# Mutating a minibinder against GreA

Target, the transcription elongation factor GreA from Micrococcales: MADATQETTYLTRAAYERLNAELEQLKGEGRREIAHRIEDARSEGDLKENGGYHAAKEEQGKMEGRIAQLTTLLQNAEVGEEPPADDGVVEPGMIVTIEMFGETETFLFGNREIADGDDMEVYSERSPLGKAIDGRNQGETIGYEAPNGKKIDVKIIEVRPYEG

Starting binder, 68 residues: GPVRYPPEEALRLMLDLALYMEAHIMYLYQKLDGGETLMTPEQVRARAAELVREYGRRIEEVRRRRIQ

Predicted complex (target, then binder):
């Protein structure tokens, strides 16, 4: 059973500010624009068989879903002012390279929104693997317990700050 | 008497390999969405079963067409 108290998500200040601006735009102009599109589609007297109306309602649903996602993310955000210190410790905001399952993987450790559209692998600090490596040191080998109970060796090969 | 290889050791090794492979699949599956969505082992197995059924249908479709 997962801990039902607060779970926070690390965001850089830049990511937080960008996401907050997106949220405000969606709640203001975004809502007004989609409402106008829906009203325009309905003005033709079509009850439920208007393709334009249904497309606009679908977009509204996606937008409201994004608003809900951003609201929750920002309410639970832990905001940093800069990249984490370059101290070889795994923490959100680091680029982490691990060896697991006989393979080497490199990813940004943290929330995808930190990457700001960079084409790179991201892996959440809230995942089972993420929780197991959080706080570990470069060079450390740990026994990660997969959700099925199997212990998997994970070696922390390299840890460095993500700087955008 | 003669030395016998215990069948429970063989079973244990096979189970351990299966769990290792399952853990690997669970990691790869969670990696698809960057580990943002947590899935229980039961959910992962259900999803894998769906994919196996889908692949089976697609393989049979391809096989049928290639016969022609």
């Amino acid at each position: 059973m997962a801990d039902a108290t607060q779970e926070t998500t690390y965001l850089t200040r830049a990511a937080y500010e960008r996401l907050n601006a997106e949220l405000e735009q969606l709640k203001g102009e975004g809502r007004r624009e989609i409402a106008h599109r829906i009203e325009d589609a309905r003005s033709e007297g079509d009850l439920k068989e208007n393709g334009g109306y249904h497309a606009a309602k679908e977009e509204q649903g996606k937008m409201e879903g994004r608003i809900a996602q951003l609201t929750t993310l920002l309410q639970n955000a832990e905001v940093g002012e800069e990249p984490p210190a370059d101290d070889g410790v795994v923490e959100p905001g680091m680029i982490v390279t691990i060896e697991m399952f006989g393979e080497t993987e490199t990813f940004l450790f943290g929330n995808r929104e930190i990457a700001d559209g960079d084409d790179m692998e991201v892996y959440s600090e809230r995942s089972p693997l993420g929780k197991a490596i959080d706080g570990r040191n470069q060079g450390e080998t740990i026994g990660y317990e997969a959700p099925n109970g199997k212990k998997i060796d994970v070696k922390i090969i390299e840890v460095r700050p993500y700087e955008g | 008497g003669p030395v016998r290889y215990p069948p429970e050791e063989a079973l244990r090794l096979m189970l351990d390999l299966a769990l290792y492979m399952e853990a690997h699949i669970m990691y790869l599956y969670q990696k698809l969405d960057g580990g943002e969505t947590l899935m229980t082992p039961e959910q992962v197995r259900a999803r894998a079963a769906e994919l196996v059924r889908e692949y089976g249908r697609r393989i049979e479709e391809v096989r049928r067409r290639r016969i022609q």

The binder's first helix lies across a site made largely of target loops. Binder Tyr20, Ala23, His24 and Tyr27 gather around target Phe101, while binder Leu19, Glu22 and Met26 meet target Asn148. Binder Asp16 and Lys31 form salt bridges with target Lys150 and Glu105, respectively.

All structures and binding effects here are computed predictions, not experimental measurements.

## T37R

What does arginine do in place of the binder's loop residue Thr37?

Result: The modelled interface improves, and T37R is carried forward. Thr37 has no steady contact, and Arg37 lands near target Arg112, a like charge that cannot explain the gain. The accompanying shift in pose may: binder Arg47 gains a salt bridge with target Glu103, and binder Leu38 moves from target Pro128 to Glu121, although binder Gly34 loses its backbone hydrogen bond to target Ser124.

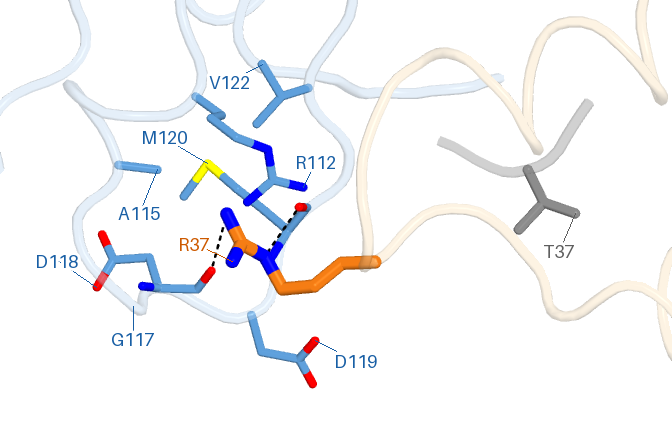
T37R near target Arg112, Asp119 and Met120, with the old binder overlaid on the new pose (old side chain gray, new orange, target residues blue). The close-ups each come from a single predicted structure, whose polar contacts are dashed; a bond that most other predictions lack is treated as absent in the text.

## L19W and E36Y

How does the binder fare with tryptophan at helix position 19 and tyrosine at loop position 36?

Result: The pair is predicted to weaken binding greatly, and no reliable pose emerges. Leu19 makes a backbone hydrogen bond to target Asn148, and Glu36 a salt bridge with target Arg112. Neutral tyrosine cannot keep that bridge, though either mutation could be responsible.

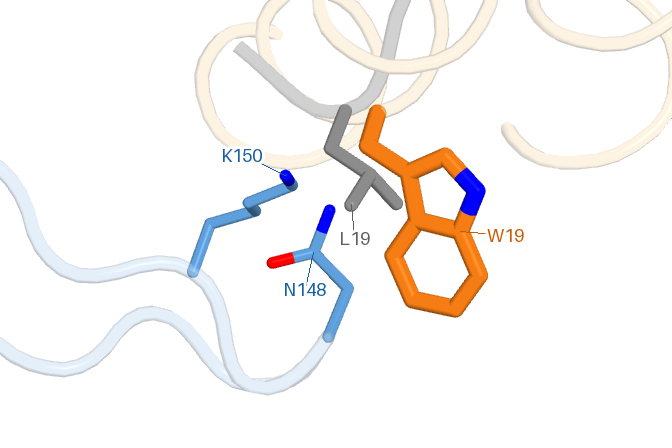
L19W beside target Asn148 and Lys150.

## H24I

Can isoleucine replace His24 in the first helix?

Result: The variant is far inferior by the score, with its placement uncertain. His24 rests against target Phe101, perhaps because a flat ring suits that aromatic neighbour better than a branched chain.

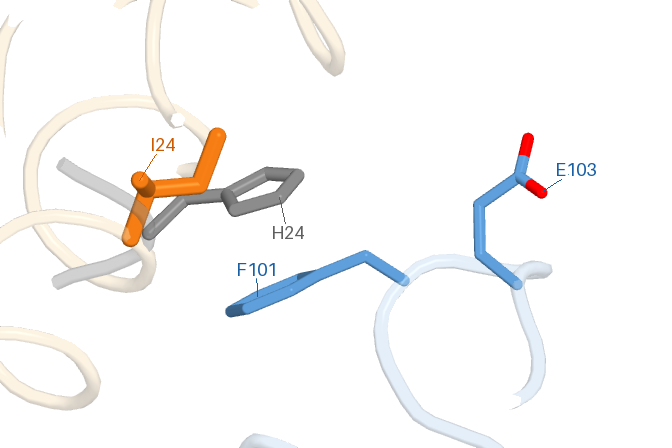
H24I beside target Phe101 and Glu103.

## M26R and E36A

What follows from arginine at helix position 26 with alanine at loop position 36?

Result: The modelled interface deteriorates sharply, leaving no trustworthy pose. Met26 lies against target Pro147 and Asn148, where a charge may be unwelcome, and alanine cannot continue Glu36's pairing with target Arg112. The two effects cannot be separated.

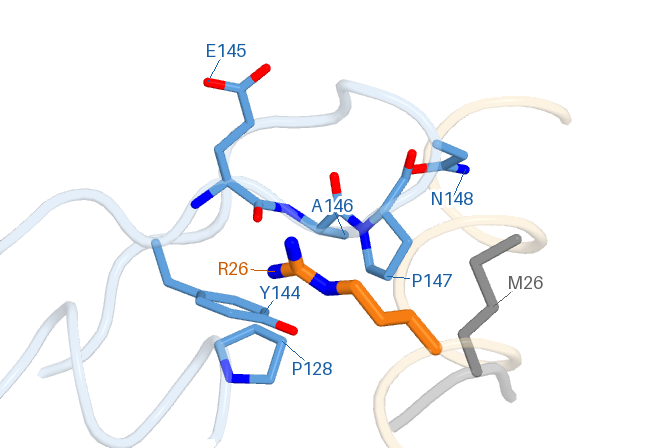
M26R overlaid on the earlier pose, near target Tyr144, Pro147 and Asn148.

## Q30M

How does methionine compare with the first helix's Gln30?

Result: Q30M is predicted to weaken binding substantially, and the binder has no clear position. Gln30 hydrogen-bonds to target Tyr144. Methionine is similar in length but lacks the amide, suggesting that the polar tip matters.

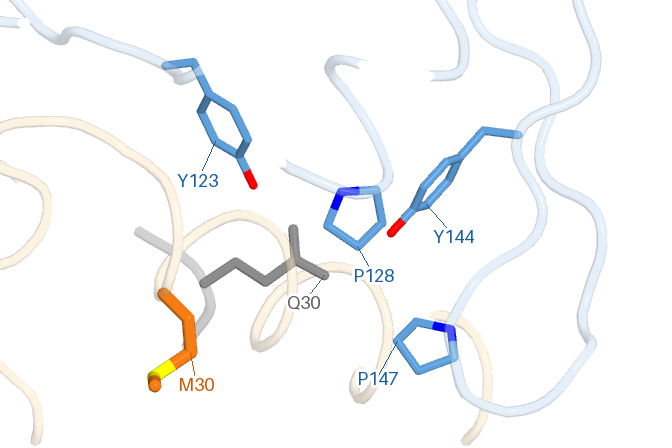
Q30M overlaid on the earlier pose, near target Pro128 and Tyr144.

## L19W and Q30E

What if the first helix takes tryptophan at 19 and glutamate at 30?

Result: By the score, this variant is far inferior to the best design so far, and its pose is unresolved. Glutamate keeps the shape of Gln30 but brings a charge toward target Tyr144 and cannot donate a hydrogen bond. Trp19 adds bulk by target Asn148, so the cause is ambiguous.

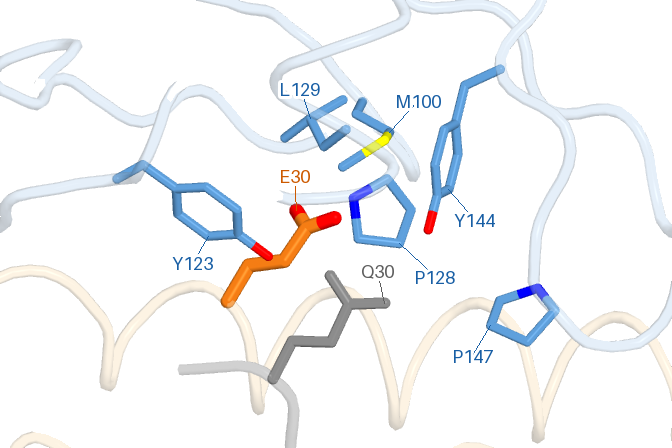
Q30E overlaid on the earlier pose, near target Tyr123, Pro128 and Tyr144.

## G34W and L38A

What happens with tryptophan at helix position 34 and alanine at loop position 38?

Result: The pair is predicted to strengthen binding greatly, and both mutations join T37R in the best design so far. Gly34 only grazes target Val122, whereas Trp34 spreads over target Tyr123, Ser124, Arg126, Ser127 and Pro128 and restores the backbone hydrogen bond to Ser124. Ala38 retains the contact with target Glu121, and binder Glu36 gains a backbone hydrogen bond to Val122. The broad ring plausibly covers unused surface, but neither mutation is tested alone.

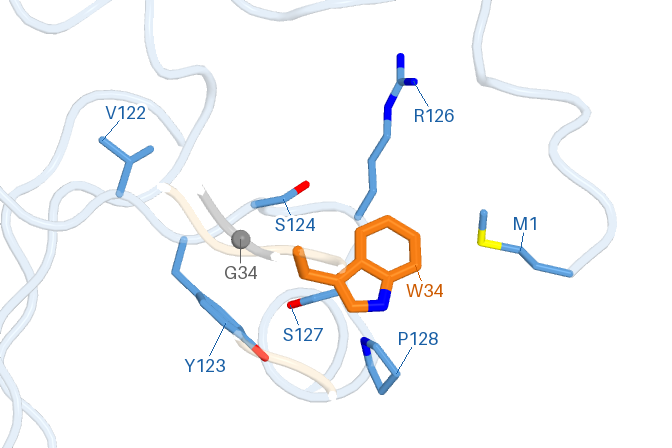
G34W among target Tyr123, Ser124, Arg126, Ser127 and Pro128.

## E22K and Y27I

How do lysine at 22 and isoleucine at 27, both in the first helix, affect the design?

Result: The modelled interface deteriorates severely, with no dependable pose. Glu22 hydrogen-bonds to target Asn148. Tyr27 touches target Met100, Phe101 and Leu129 and hydrogen-bonds to Glu105. The charge reversal at 22, the loss of ring and hydroxyl at 27, or both may be to blame.

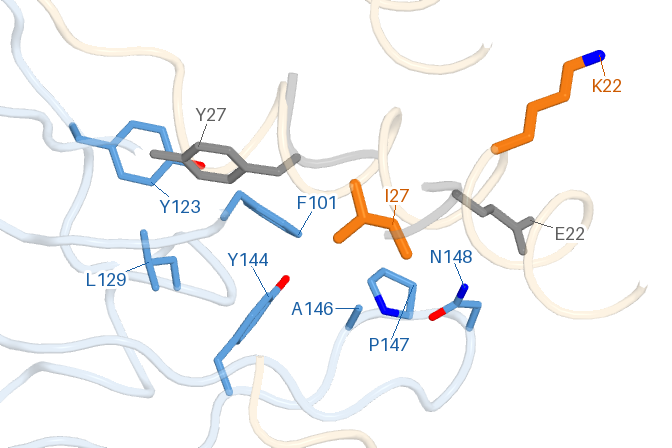
Y27I and E22K overlaid on the earlier pose, near target Phe101, Leu129 and Asn148.

## L19W

What does tryptophan at helix position 19 do on its own?

Result: L19W is predicted to weaken binding. Trp19 keeps leucine's contacts with target Asn148 and Lys150, adds a hydrogen bond to the Asn148 backbone and reaches Gly149. Binder Lys31 also gains a hydrogen bond to target Tyr123. However, binder Trp34, while picking up target Leu129, loses Ser124 and Arg126, backbone bond included. That distant loss may outweigh the gains.

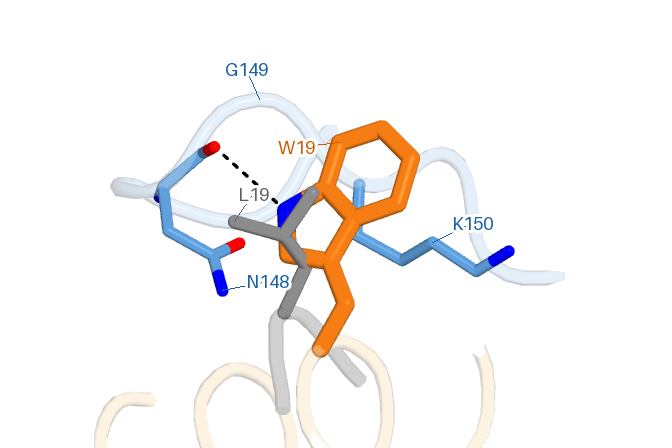
L19W beside target Asn148, Gly149 and Lys150.

## Y27Q and A38H

What comes of glutamine at helix position 27 with histidine at loop position 38?

Result: The variant is far inferior by the score and cannot be placed with confidence. Glutamine can form hydrogen bonds but lacks the ring that Tyr27 sets against target Met100, Phe101 and Leu129. Histidine, larger than Ala38, may also fit poorly beside target Glu121.

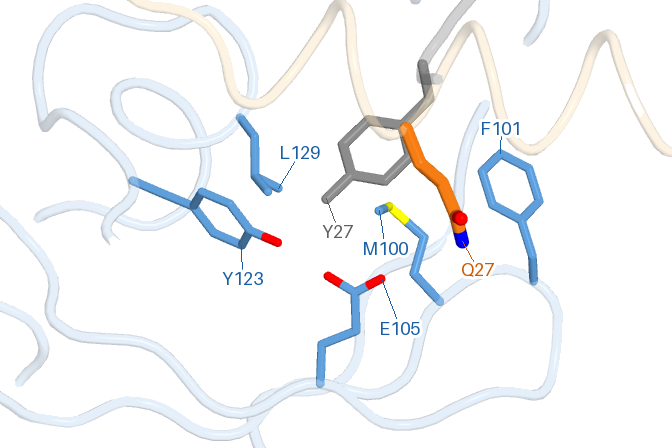
Y27Q among target Met100, Phe101, Glu105 and Leu129.

## E22Q

Does it matter if Glu22 in the first helix becomes glutamine?

Result: The modelled interface deteriorates. Gln22 preserves both the packing and the hydrogen bond with target Asn148, so the local contacts offer no explanation. As with L19W, binder Trp34 loses its hold on target Ser124 and Arg126, which may be the cost.

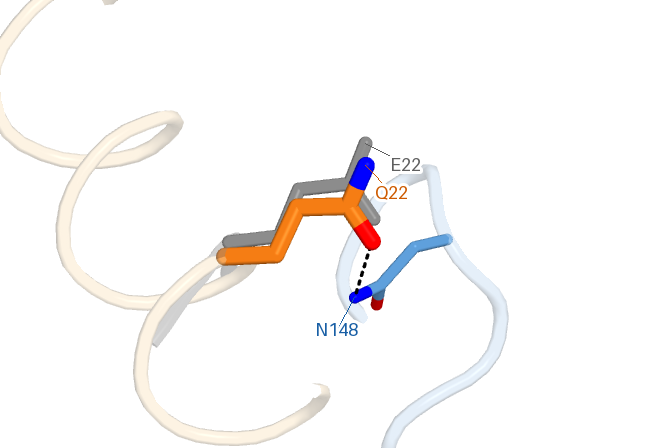
E22Q beside target Asn148.

## Y27M and R47K

What about methionine at 27 in the first helix and lysine at 47 in the second?

Result: Together they are predicted to weaken binding markedly, and the pose is uncertain. Methionine is hydrophobic but lacks the hydroxyl that Tyr27 offers target Glu105. Lysine keeps the charge of Arg47, though its shorter reach might compromise the salt bridge with target Glu103.

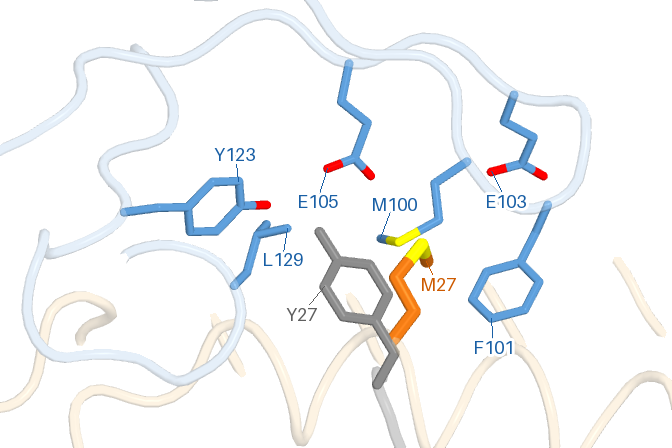
Y27M among target Met100, Phe101, Glu105 and Leu129.

## L19W and E36Y with Trp34 present

How does this pair behave on the current background?

Result: It is again far inferior by the score, without a credible pose. Leu19 adjoins target Asn148 and Lys150, while Glu36 now lies against target Arg112 and Val122 and bonds to the Val122 backbone. L19W alone costs less, suggesting that tyrosine adds to the damage, perhaps by disturbing the loop.

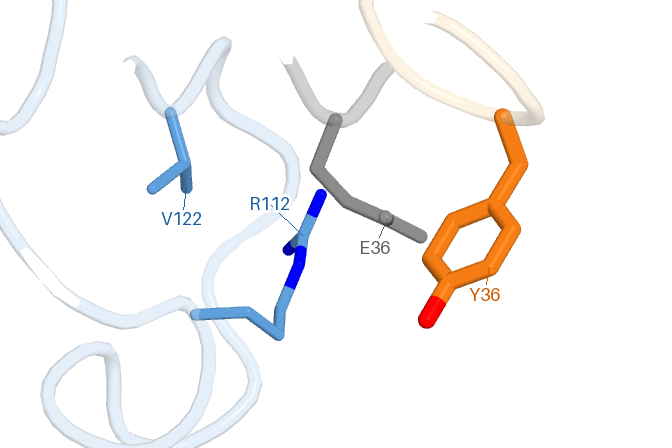
E36Y overlaid on the earlier pose, near target Arg112 and Val122.

## Q30A

What is the effect of trimming Gln30 in the first helix to alanine?

Result: The modelled interface deteriorates greatly, and no convincing pose remains. Gln30 here touches target Pro128 and hydrogen-bonds to Tyr144. Alanine, like methionine, cannot supply that bond, again pointing to the amide.

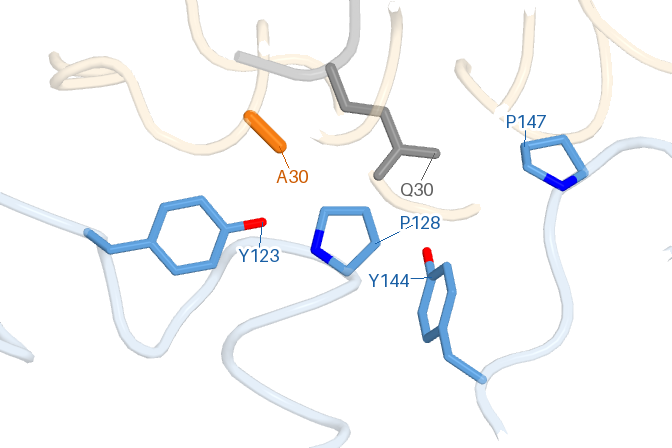
Q30A near target Pro128 and Tyr144.

## Y27I and K31P

How does the first helix respond to isoleucine at 27 and proline at 31?

Result: This combination is predicted to weaken binding drastically, leaving the pose in doubt. It removes two partners of target Glu105: the hydroxyl of Tyr27 and the charge of Lys31. Proline may also distort the helix.

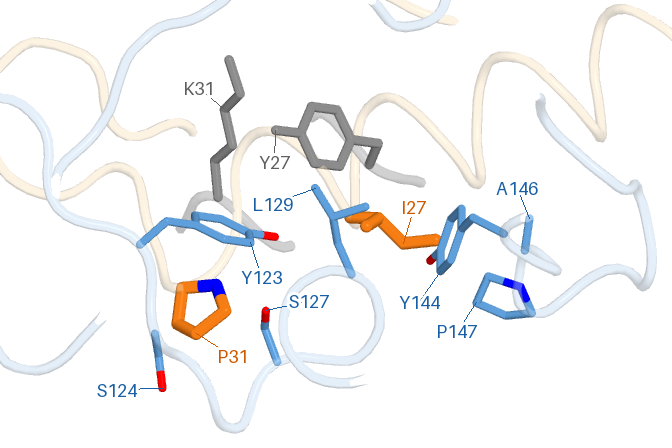
Y27I and K31P overlaid on the earlier pose, near target Tyr123, Leu129 and Tyr144.

## H24M and W34F

What do methionine at 24 and phenylalanine at 34 do in the first helix?

Result: The variant is far inferior by the score, and its binding position is unclear. Methionine removes the His24 ring beside target Phe101, and phenylalanine may cover less of the target's Tyr123–Pro128 stretch than Trp34 does. Neither effect is isolated.

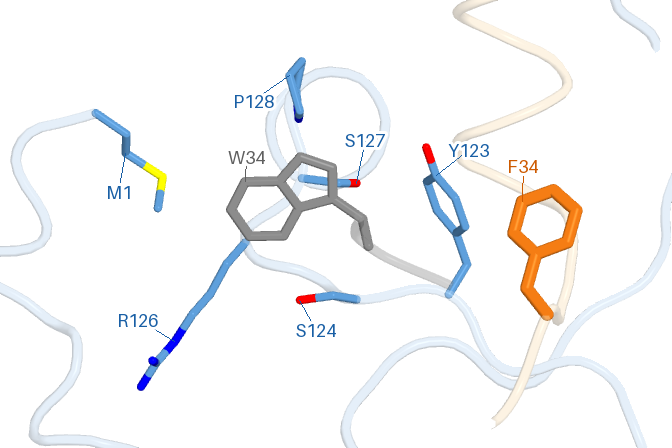
W34F overlaid on the earlier pose, near target Tyr123, Ser124 and Pro128.

## The overall best design

The best design carries G34W, T37R and L38A: GPVRYPPEEALRLMLDLALYMEAHIMYLYQKLDWGERAMTPEQVRARAAELVREYGRRIEEVRRRRIQ

It is far superior to the start by the score, and its interface is predicted with confidence. In this model, binder Arg37 remains near target Arg112 but also touches Met120 and forms a salt bridge with Asp119.

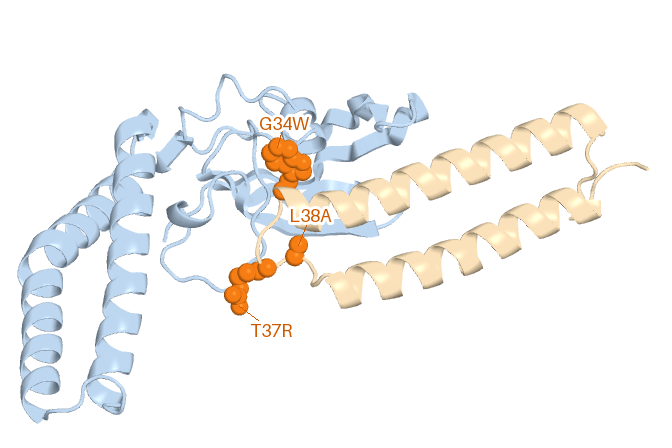
The final complex, with the target pale blue, the binder pale orange and side chains that differ from the start as orange spheres.

## What does GreA want from a binder?

The predictions favor a helix with rings at binder positions 24 and 27 against target Phe101, glutamine at 30 for target Tyr144, and tryptophan at 34 over target Tyr123–Pro128, accompanied by alanine at 38. They also favor keeping Leu19, Glu22 and Met26 beside target Asn148, and Glu36 and Arg37 in the loop. Binder Asp16, Lys31 and Arg47 complement the charges of target Lys150, Glu105 and Glu103, respectively.

Single mutations support His24, Gln30, Leu19, Glu22 and Arg37 directly. The case for Met26, Tyr27, Trp34 and Glu36 rests on paired mutations.

The models argue against nonpolar replacements at 30, isoleucine at 24, tryptophan at 19 and loss of the acid at 22. A mutation that keeps or adds local contacts can still be predicted to weaken binding, as seen when Trp34 loses contact with target Ser124 and Arg126.